# Side-chain changes in an antibody Fv designed against a Mucilaginibacter DUF4890 protein

The target was a DUF4890 domain-containing protein from Mucilaginibacter, and the sequence used may represent one domain of it.

Target sequence: MKKVLMMIAFIAGLGLFARAQEKAKATPALRAAKQTKVLAKQLNLTNSQITQVNAVLLEQGKGLDSLKALKGTNDKKEQHYAHKLIRDNAQSKLEAILTPDQKTKYTAFVDAQRERKMARKKIEPAPAPKN

Starting Fv sequence: VH: EVQLVESGGGLVKPGGSLRLSCAASGFPINIIFMNWVRQAPGKGLEWVGRIGSSYNGSPTDYAAPVKGRFTISRDDSKNTLYLQMNSLKSEDTAVYYCTTGSFGRSSGGPARYWGQGTLVTVSS VL: QSVLTQPPSVSGAPGQRVTISCTGSSSNIGAGNKVYWYQQLPGTAPKLIIYGNDKRLSGVPDRFSASKSGPSASLAITGLQAEDEADYYCQSADSSLNYGLVFGTGTKVTVL

Modelled complex:
Amino acid sequence: MKKVLMMIAFIAGLGLFARAQEKAKATPALRAAKQTKVLAKQLNLTNSQITQVNAVLLEQGKGLDSLKALKGTNDKKEQHYAHKLIRDNAQSKLEAILTPDQKTKYTAFVDAQRERKMARKKIEPAPAPKN
Amino acid sequence: EVQLVESGGGLVKPGGSLRLSCAASGFPINIIFMNWVRQAPGKGLEWVGRIGSSYNGSPTDYAAPVKGRFTISRDDSKNTLYLQMNSLKSEDTAVYYCTTGSFGRSSGGPARYWGQGTLVTVSS
Amino acid sequence: QSVLTQPPSVSGAPGQRVTISCTGSSSNIGAGNKVYWYQQLPGTAPKLIIYGNDKRLSGVPDRFSASKSGPSASLAITGLQAEDEADYYCQSADSSLNYGLVFGTGTKVTVL
């Protein structure tokens, strides 16, 4: 029973992360909580850092969801630019919360995830509007 | 659904001040450029100014006739856009609309969503 | 100071085609900036009908069409109906205004 639950929990950990991303698309708060839990483990975050990281990821999730509600009349370059601004703002705020050692681990984690995204999706970064 | 509701219009004497509000629902107003557009009675549409998203640093731009007299701001906690109008002139008499805009400057629009407008009358 | 020039009015009988010109300059439409069209029914706020030069917003009848060529744009209404009687505005961005919005002078469409 324990070994089967640990196998299910280990496999469900990886599947739970993928399922958490699918369920996290349902609400920004749920996504932020699950992403914070992953980063807390990967980076050994303090309780104060966990609170701050959750707030940043919640803001990002709300921003990204709101862009979907406003789609339909803006061109693709505008939409890609807006996504980049929101993600870059969140990354900057996260890096300000982290210690130098945590930032090194975070950068490696982000780079690994970005490489998987680029291999799966051929999304060209939107050029910045003149502003 | 996206909604915009203007308020604060009324009668004011030349040289006076007035503050308009635009309450937004269905989206956070800080993620997109927001415009003020006015229409004098029986006249065409005239752009007044805009405020950009907080992700762009909330830049403001104003049309020449109002620059230095009008100030656009927003309160993200109330999801409300403001137009502070000072040193009002008779030529400022118009219906004032708030609109959504683009995510960056270079597209220059569209104004997809409009409020119903609020009338400002500047008269002695 | 930048303005897009439209004829003050156009008219047509029911079923006819009318066109509305919109002439800009090298700092707005001529710079390649997008053109948008708005319909304003009497006593109401303007409503976006055309975006991205030629794309109809959902729910806009296909008798409305638009195009852009050089510094100019055009809105066409075919099969003119009484409900099309309104003011129509084009709009673009002007590079000299830091891409601020510039509206056309407006065209009243009258259905005879």

The site on the target comprised two helical stretches and the loop between them. One stretch contributed K62, G63, S66, L67 and A69, the loop ran from L70 to N74, and the other stretch contributed E78, Y81, A82, L85, I86 and N89. All structures and binding effects described here were computed, not measured.

Binder residues carry the prefix H: (heavy chain) or L: (light chain), and unprefixed residues belong to the target. Numbering is sequential along each chain and follows no antibody scheme. Each trial was compared with the parent sequence, the best design up to that point.

## Trial 1. I to R at position H:31

H:I31, in CDR-H1, lay against target S66 and L70 and was changed to R. Predicted affinity sank far below that of the parent sequence, and the change was dropped.

The variant could not be placed reliably on the target, so its contacts were unknown. A long, charged side chain was probably a poor substitute for a compact hydrophobic one beside L70.

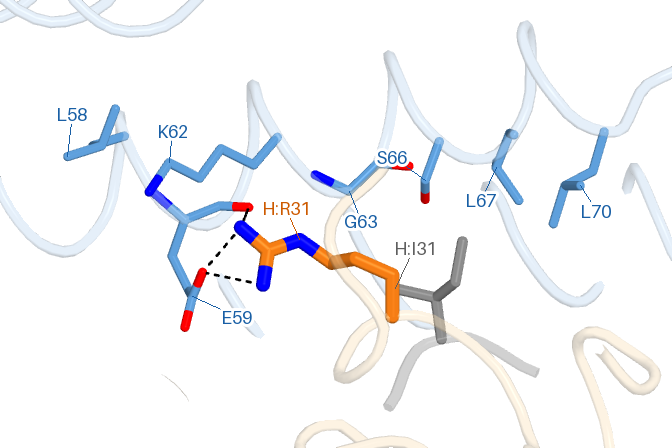
I to R at position H:31, with the old side chain in gray, the new one in orange and target residues, including S66, L67 and L70, in blue. Here and below, any dashes link polar atoms that lie close in one sampled model; some don't hold up in repeat predictions, and the text doesn't count them.

## Trial 2. F to V at position H:27 and N to R at position H:56

H:F27, in CDR-H1, touched target L70 and was changed to V, while H:N56, in CDR-H2, hydrogen-bonded to Y81 and was changed to R. The pair was expected to weaken binding and was not kept.

Again, no dependable model of the complex emerged. Valine may have been too short to reach L70, or arginine may have fitted poorly near Y81, but the two effects could not be separated.

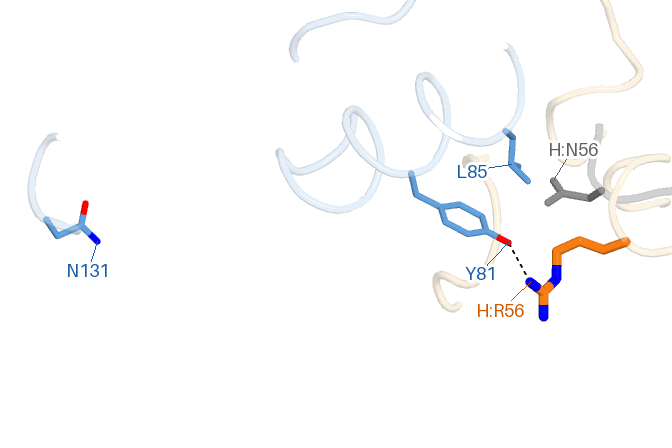
N to R at position H:56, shown with target Y81 and L85.

## Trial 3. G to N at position H:104

H:G104, in CDR-H3, hydrogen-bonded to target E78 through its backbone and was changed to N. Modelled in complex with the target, the variant was seemingly a stronger binder, and it became the parent sequence.

H:N104 kept the backbone bond and added packing against Y81. Nearby, H:R112 took over from H:P110 in contacting T73. The gain plausibly came from placing a side chain against an aromatic ring where glycine had offered none.

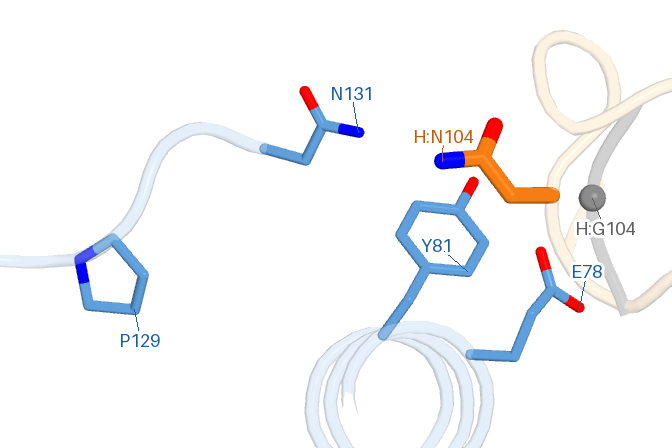
G to N at position H:104, shown with target E78 and Y81.

## Trial 4. Y to H at position L:51

The framework residue L:Y51, which grazed target G72 and T73, was changed to H. The change was computed to be roughly neutral for binding and was not adopted.

L:H51 formed a hydrogen bond to the backbone of T73, and H:P110 regained contact with that residue. A hydrogen bond at the rim of an interface often just replaces one to water, which may explain the lack of benefit.

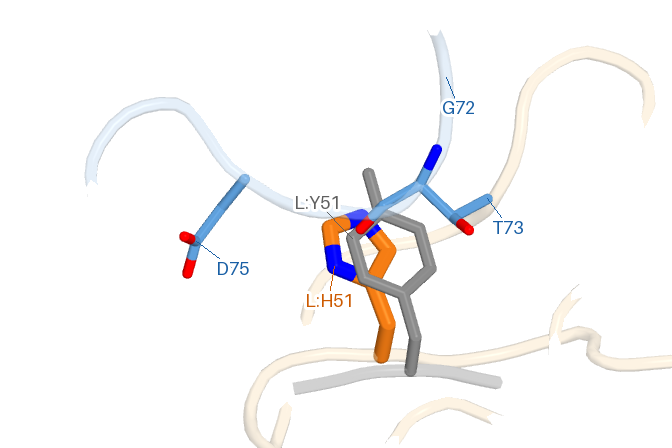
Y to H at position L:51, shown with target G72, T73 and D75.

## Trial 5. F to Y at position H:103

H:F103, in CDR-H3, sat among target L67, L70, N74, E78 and A82, with a backbone hydrogen bond to E78. It was changed to Y. The variant was predicted to bind more strongly and was carried forward.

H:Y103 retained the backbone bond and the packing against L67, E78 and A82. Elsewhere, H:V2 and H:Y113 met L70 and H:Y55 reached E59, while H:R112 left T73. The new hydroxyl had no evident partner on the target, so any benefit may have come from a small resettling of the surrounding interface.

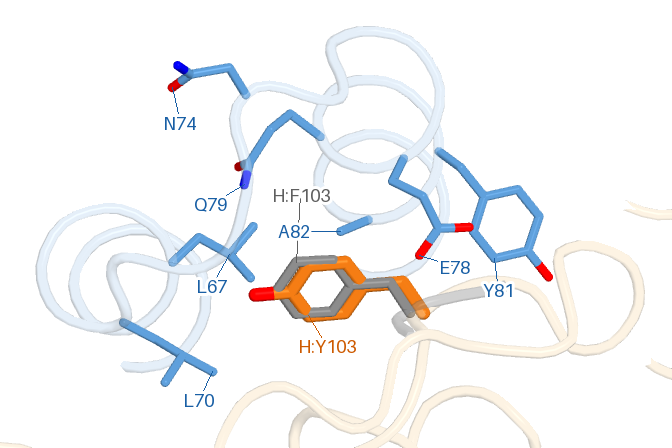
F to Y at position H:103, shown with target L67, L70, E78 and A82.

## Trial 6. P to L at position H:28 and N to L at position H:56

H:P28, in CDR-H1, rested against target S66, and H:N56 now only brushed Y81 and L85. Both were changed to L. Predicted affinity rose above that of the parent sequence, and both changes were kept.

H:L28 lay against K62 and hydrogen-bonded to S66 through its backbone, while H:L56 packed against L85. H:F27 also gained contact with S66, and H:Y55 lost its contacts with E59. Replacing proline frees a backbone NH, and leucine suits a nonpolar neighbor such as L85. Either change, or both, could have produced the gain.

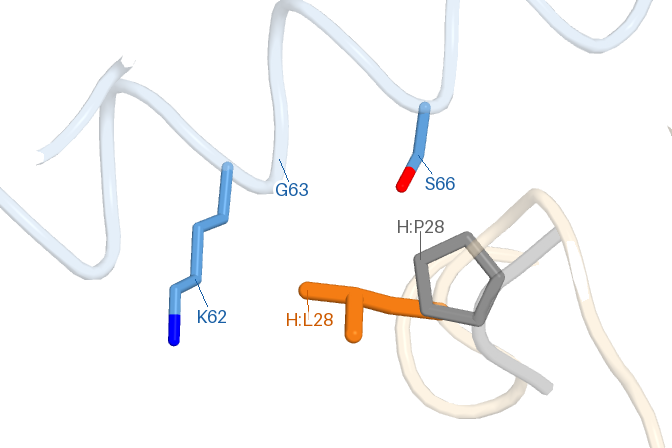
P to L at position H:28, shown with target K62, G63 and S66.

## Trial 7. Y to I at position H:103

H:Y103, now packed against target L67, L70, E78 and A82 and bonded to E78 through its backbone, was changed to I. This was expected to weaken binding, and tyrosine was retained.

H:I103 touched N74, E78, Y81 and A82 but lost both leucines and the backbone bond. H:V2 also lost L70. Hydrophobicity alone appeared insufficient, probably because a short, branched side chain could not span the two helical stretches as the ring did.

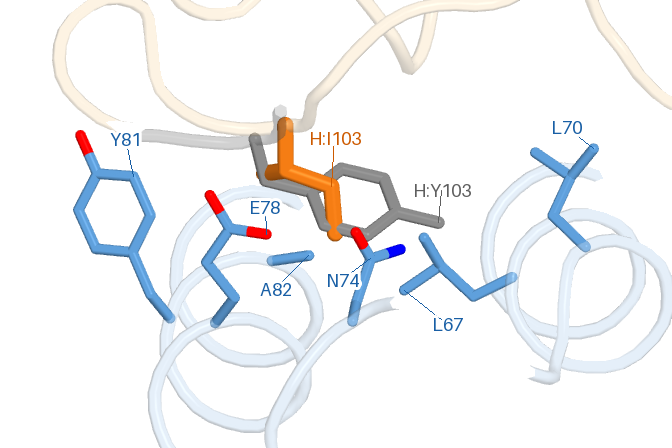
Y to I at position H:103, shown with target L67, L70, N74, E78, Y81 and A82.

## Trial 8. L to F at position H:56 and Y to I at position H:103

H:L56, which contacted target L85, was changed to F, and H:Y103, which bridged L67, L70, E78 and A82, was changed to I. The modelled variant was seemingly a much weaker binder and was discarded.

H:F56 reached both Y81 and L85, but H:N104 lost Y81. H:I103 again lacked the leucine contacts and the bond to E78, and H:V2 again lost L70. The drop exceeded that in trial 7, suggesting that phenylalanine added a cost in this background, perhaps by competing with H:N104 for Y81.

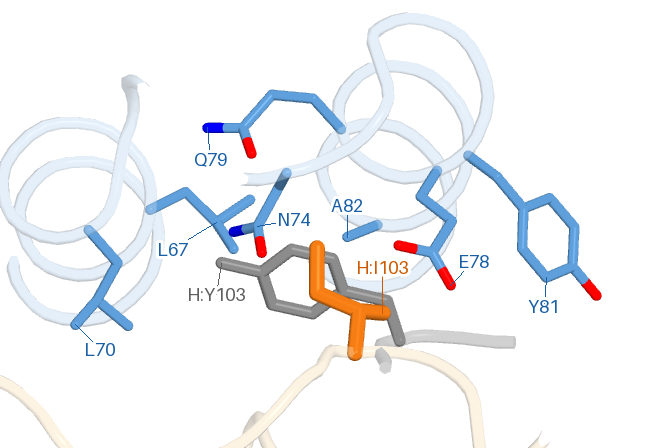
Y to I at position H:103, shown with target L67, L70, N74, E78 and A82.

## Trial 9. Y to E at position H:103 and S to P at position H:107

H:Y103, seated against target L67, L70, E78 and A82, was changed to E. H:S107, a CDR-H3 residue hydrogen-bonded to E78, was changed to P. The combination was computed to be unfavorable for binding and was not kept.

H:E103 made only glancing contacts, and H:P107 made no persistent ones. Positions H:103, H:104 and H:107 all lost their hydrogen bonds to E78, although H:Y113 gained one to the backbone of L70. The new carboxylate may have repelled E78, and proline cannot donate a hydrogen bond, but neither change was tested alone.

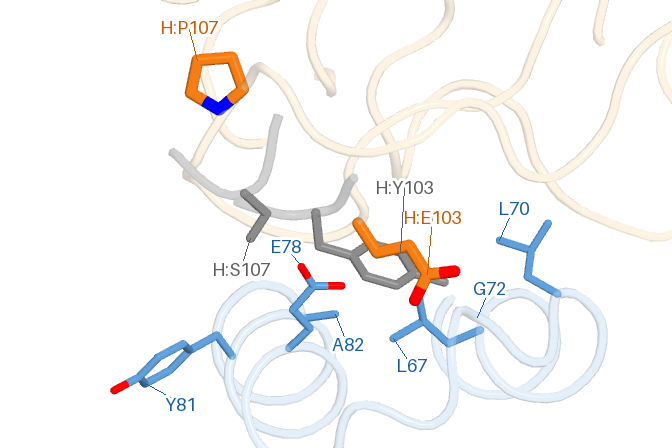
Y to E at position H:103 and S to P at position H:107, shown with target L67, L70, E78 and A82.

## Trial 10. P to T at position H:110

H:P110, in CDR-H3, leaned on target T73 and was changed to T. The variant was predicted to bind about as strongly as the parent sequence, which was retained.

H:T110 had no lasting contact with the target, suggesting that the proline's contact with T73 contributed little.

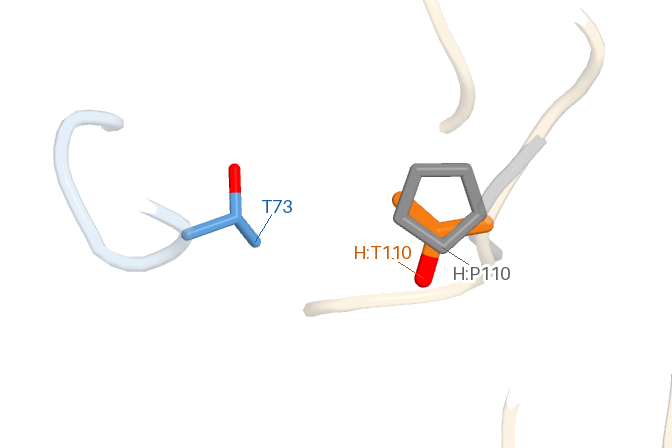
P to T at position H:110, shown with target T73.

## Trial 11. I to A at position H:31 and L to H at position L:57

H:I31, packed against target S66, L67 and L70, was changed to A. L:L57, in CDR-L2, skimmed G72 and was changed to H. Predicted affinity fell below that of the parent sequence, and neither change was kept.

H:A31 retained only a faint contact with S66, and H:F27 lost that residue. L:H57 skimmed G72 as before. Lost hydrophobic packing at H:31 would be consistent with trial 1, although a contribution from the light-chain change could not be excluded.

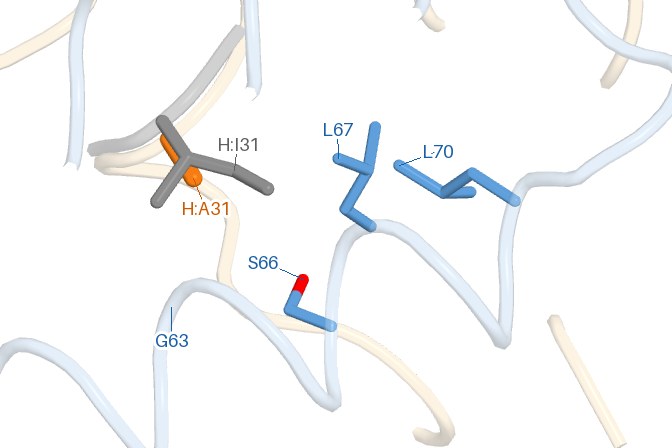
I to A at position H:31, shown with target G63, S66, L67 and L70.

## Trial 12. A to G at position L:93

L:A93, in CDR-L3, had no stable contact with the target and was changed to G. This was expected to leave binding essentially as it was, and alanine was retained.

L:G93 did not engage the target either, so the lost methyl group probably mattered little to the interface.

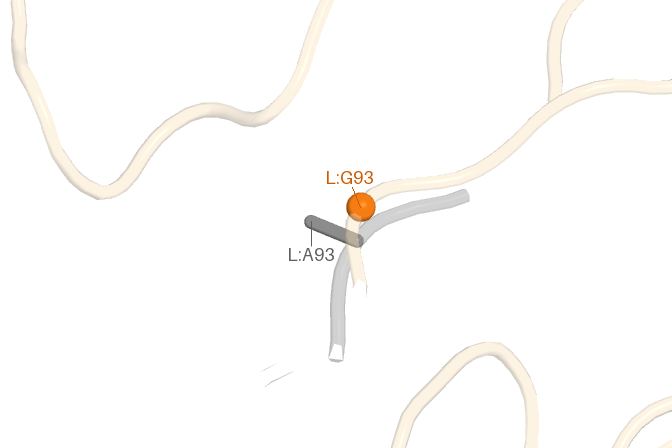
A to G at position L:93, with no target residue near enough to be drawn.

## Trial 13. R to K at position H:112

H:R112, in CDR-H3, lay against target G72 and was changed to K. The modelled variant seemed little different as a binder and was not adopted.

H:K112 touched G72 and T73 and hydrogen-bonded to the backbone of K71. As in trial 4, an added bond to the loop backbone brought no clear gain, possibly because water competed for the same groups.

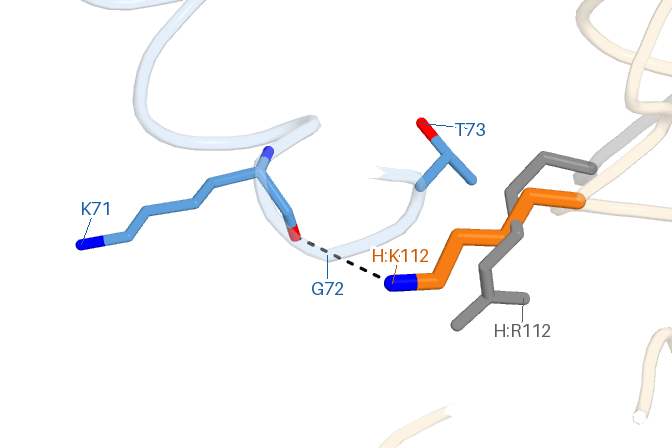
R to K at position H:112, shown with target K71, G72 and T73.

## Trial 14. Y to E at position L:51

L:Y51, by now resting on target T73, was changed to E. The change was computed to be about neutral for binding, and the parent sequence stood.

L:E51 kept the T73 contact, and L:K34 gained a salt bridge to D75. Tyrosine, histidine and glutamate had all fared similarly here, which suggested a tolerant, solvent-exposed position.

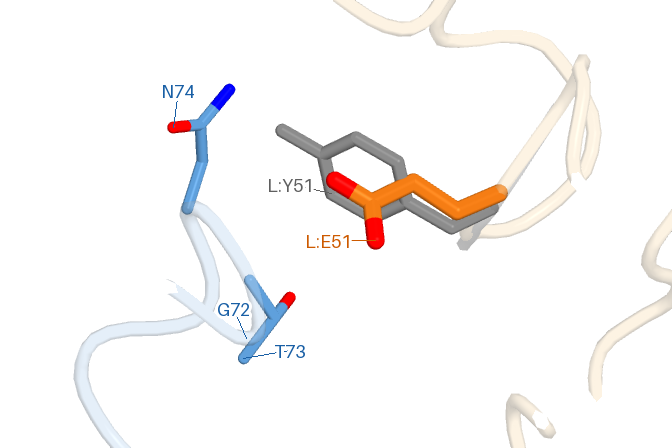
Y to E at position L:51, shown with target G72, T73 and N74.

## Trial 15. Y to F at position H:103

H:Y103, in contact with target L67, L70, E78 and A82, was changed back to F. The variant was predicted to bind about as strongly, and tyrosine stayed.

H:F103 kept the same packing and the backbone bond to E78, although H:V2 lost L70. The advantage of tyrosine in trial 5 did not reappear in this later background, and the contacts did not explain why. The ring therefore seemed more important than its hydroxyl.

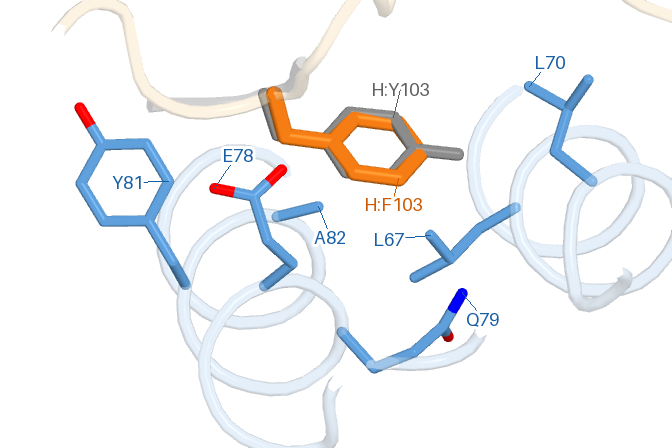
Y to F at position H:103, shown with target L67, L70, E78 and A82.

## Final design and preferences of the target

The best design was that of trial 6, which was predicted to bind far more strongly than the starting Fv. It carried P to L at position H:28, N to L at position H:56, F to Y at position H:103 and G to N at position H:104.

Final Fv sequence: VH: EVQLVESGGGLVKPGGSLRLSCAASGFLINIIFMNWVRQAPGKGLEWVGRIGSSYLGSPTDYAAPVKGRFTISRDDSKNTLYLQMNSLKSEDTAVYYCTTGSYNRSSGGPARYWGQGTLVTVSS VL: QSVLTQPPSVSGAPGQRVTISCTGSSSNIGAGNKVYWYQQLPGTAPKLIIYGNDKRLSGVPDRFSASKSGPSASLAITGLQAEDEADYYCQSADSSLNYGLVFGTGTKVTVL

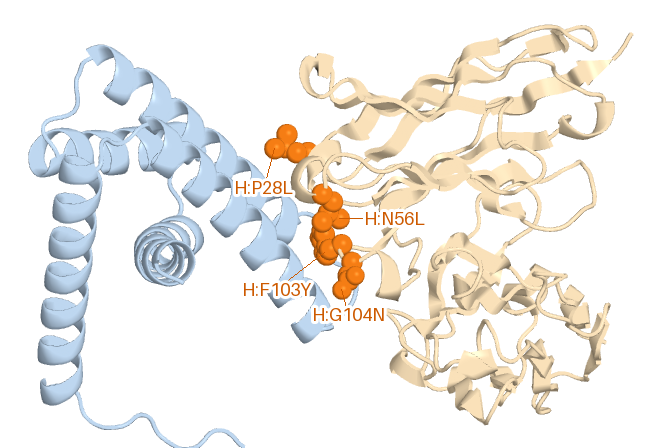
The whole final complex, with the target in pale blue, the binder in pale orange and the side chains that differ from the start as orange spheres.

The predictions favored an interface carried by the heavy chain, with an aromatic ring, Y or F, at H:103 reaching from target L67 and L70 to E78 and A82. They also favored a substantial hydrophobic side chain at H:31, where isoleucine joined H:V2, H:F27 and H:Y113 around L70. Target E78 was held by hydrogen bonds from H:S107 and the backbones of H:103 and H:104, and asparagine was preferred to glycine at H:104, beside Y81. Leucines at H:28 and H:56 were favored as a pair, against K62 and L85 respectively. H:Y55 covered L85, I86 and N89 but was never varied.

The clearest things to avoid were arginine at H:31 and loss of the ring at H:103. Valine at H:27, alanine at H:31, arginine or phenylalanine at H:56, glutamate at H:103, proline at H:107 and histidine at L:57 appeared only in disfavored pairs, so their individual costs were less certain. Added polar contacts along target K71 to D75 brought no clear predicted gain. The predictions instead favored keeping L67 and L70 covered by nonpolar side chains while preserving the hydrogen bonds to E78.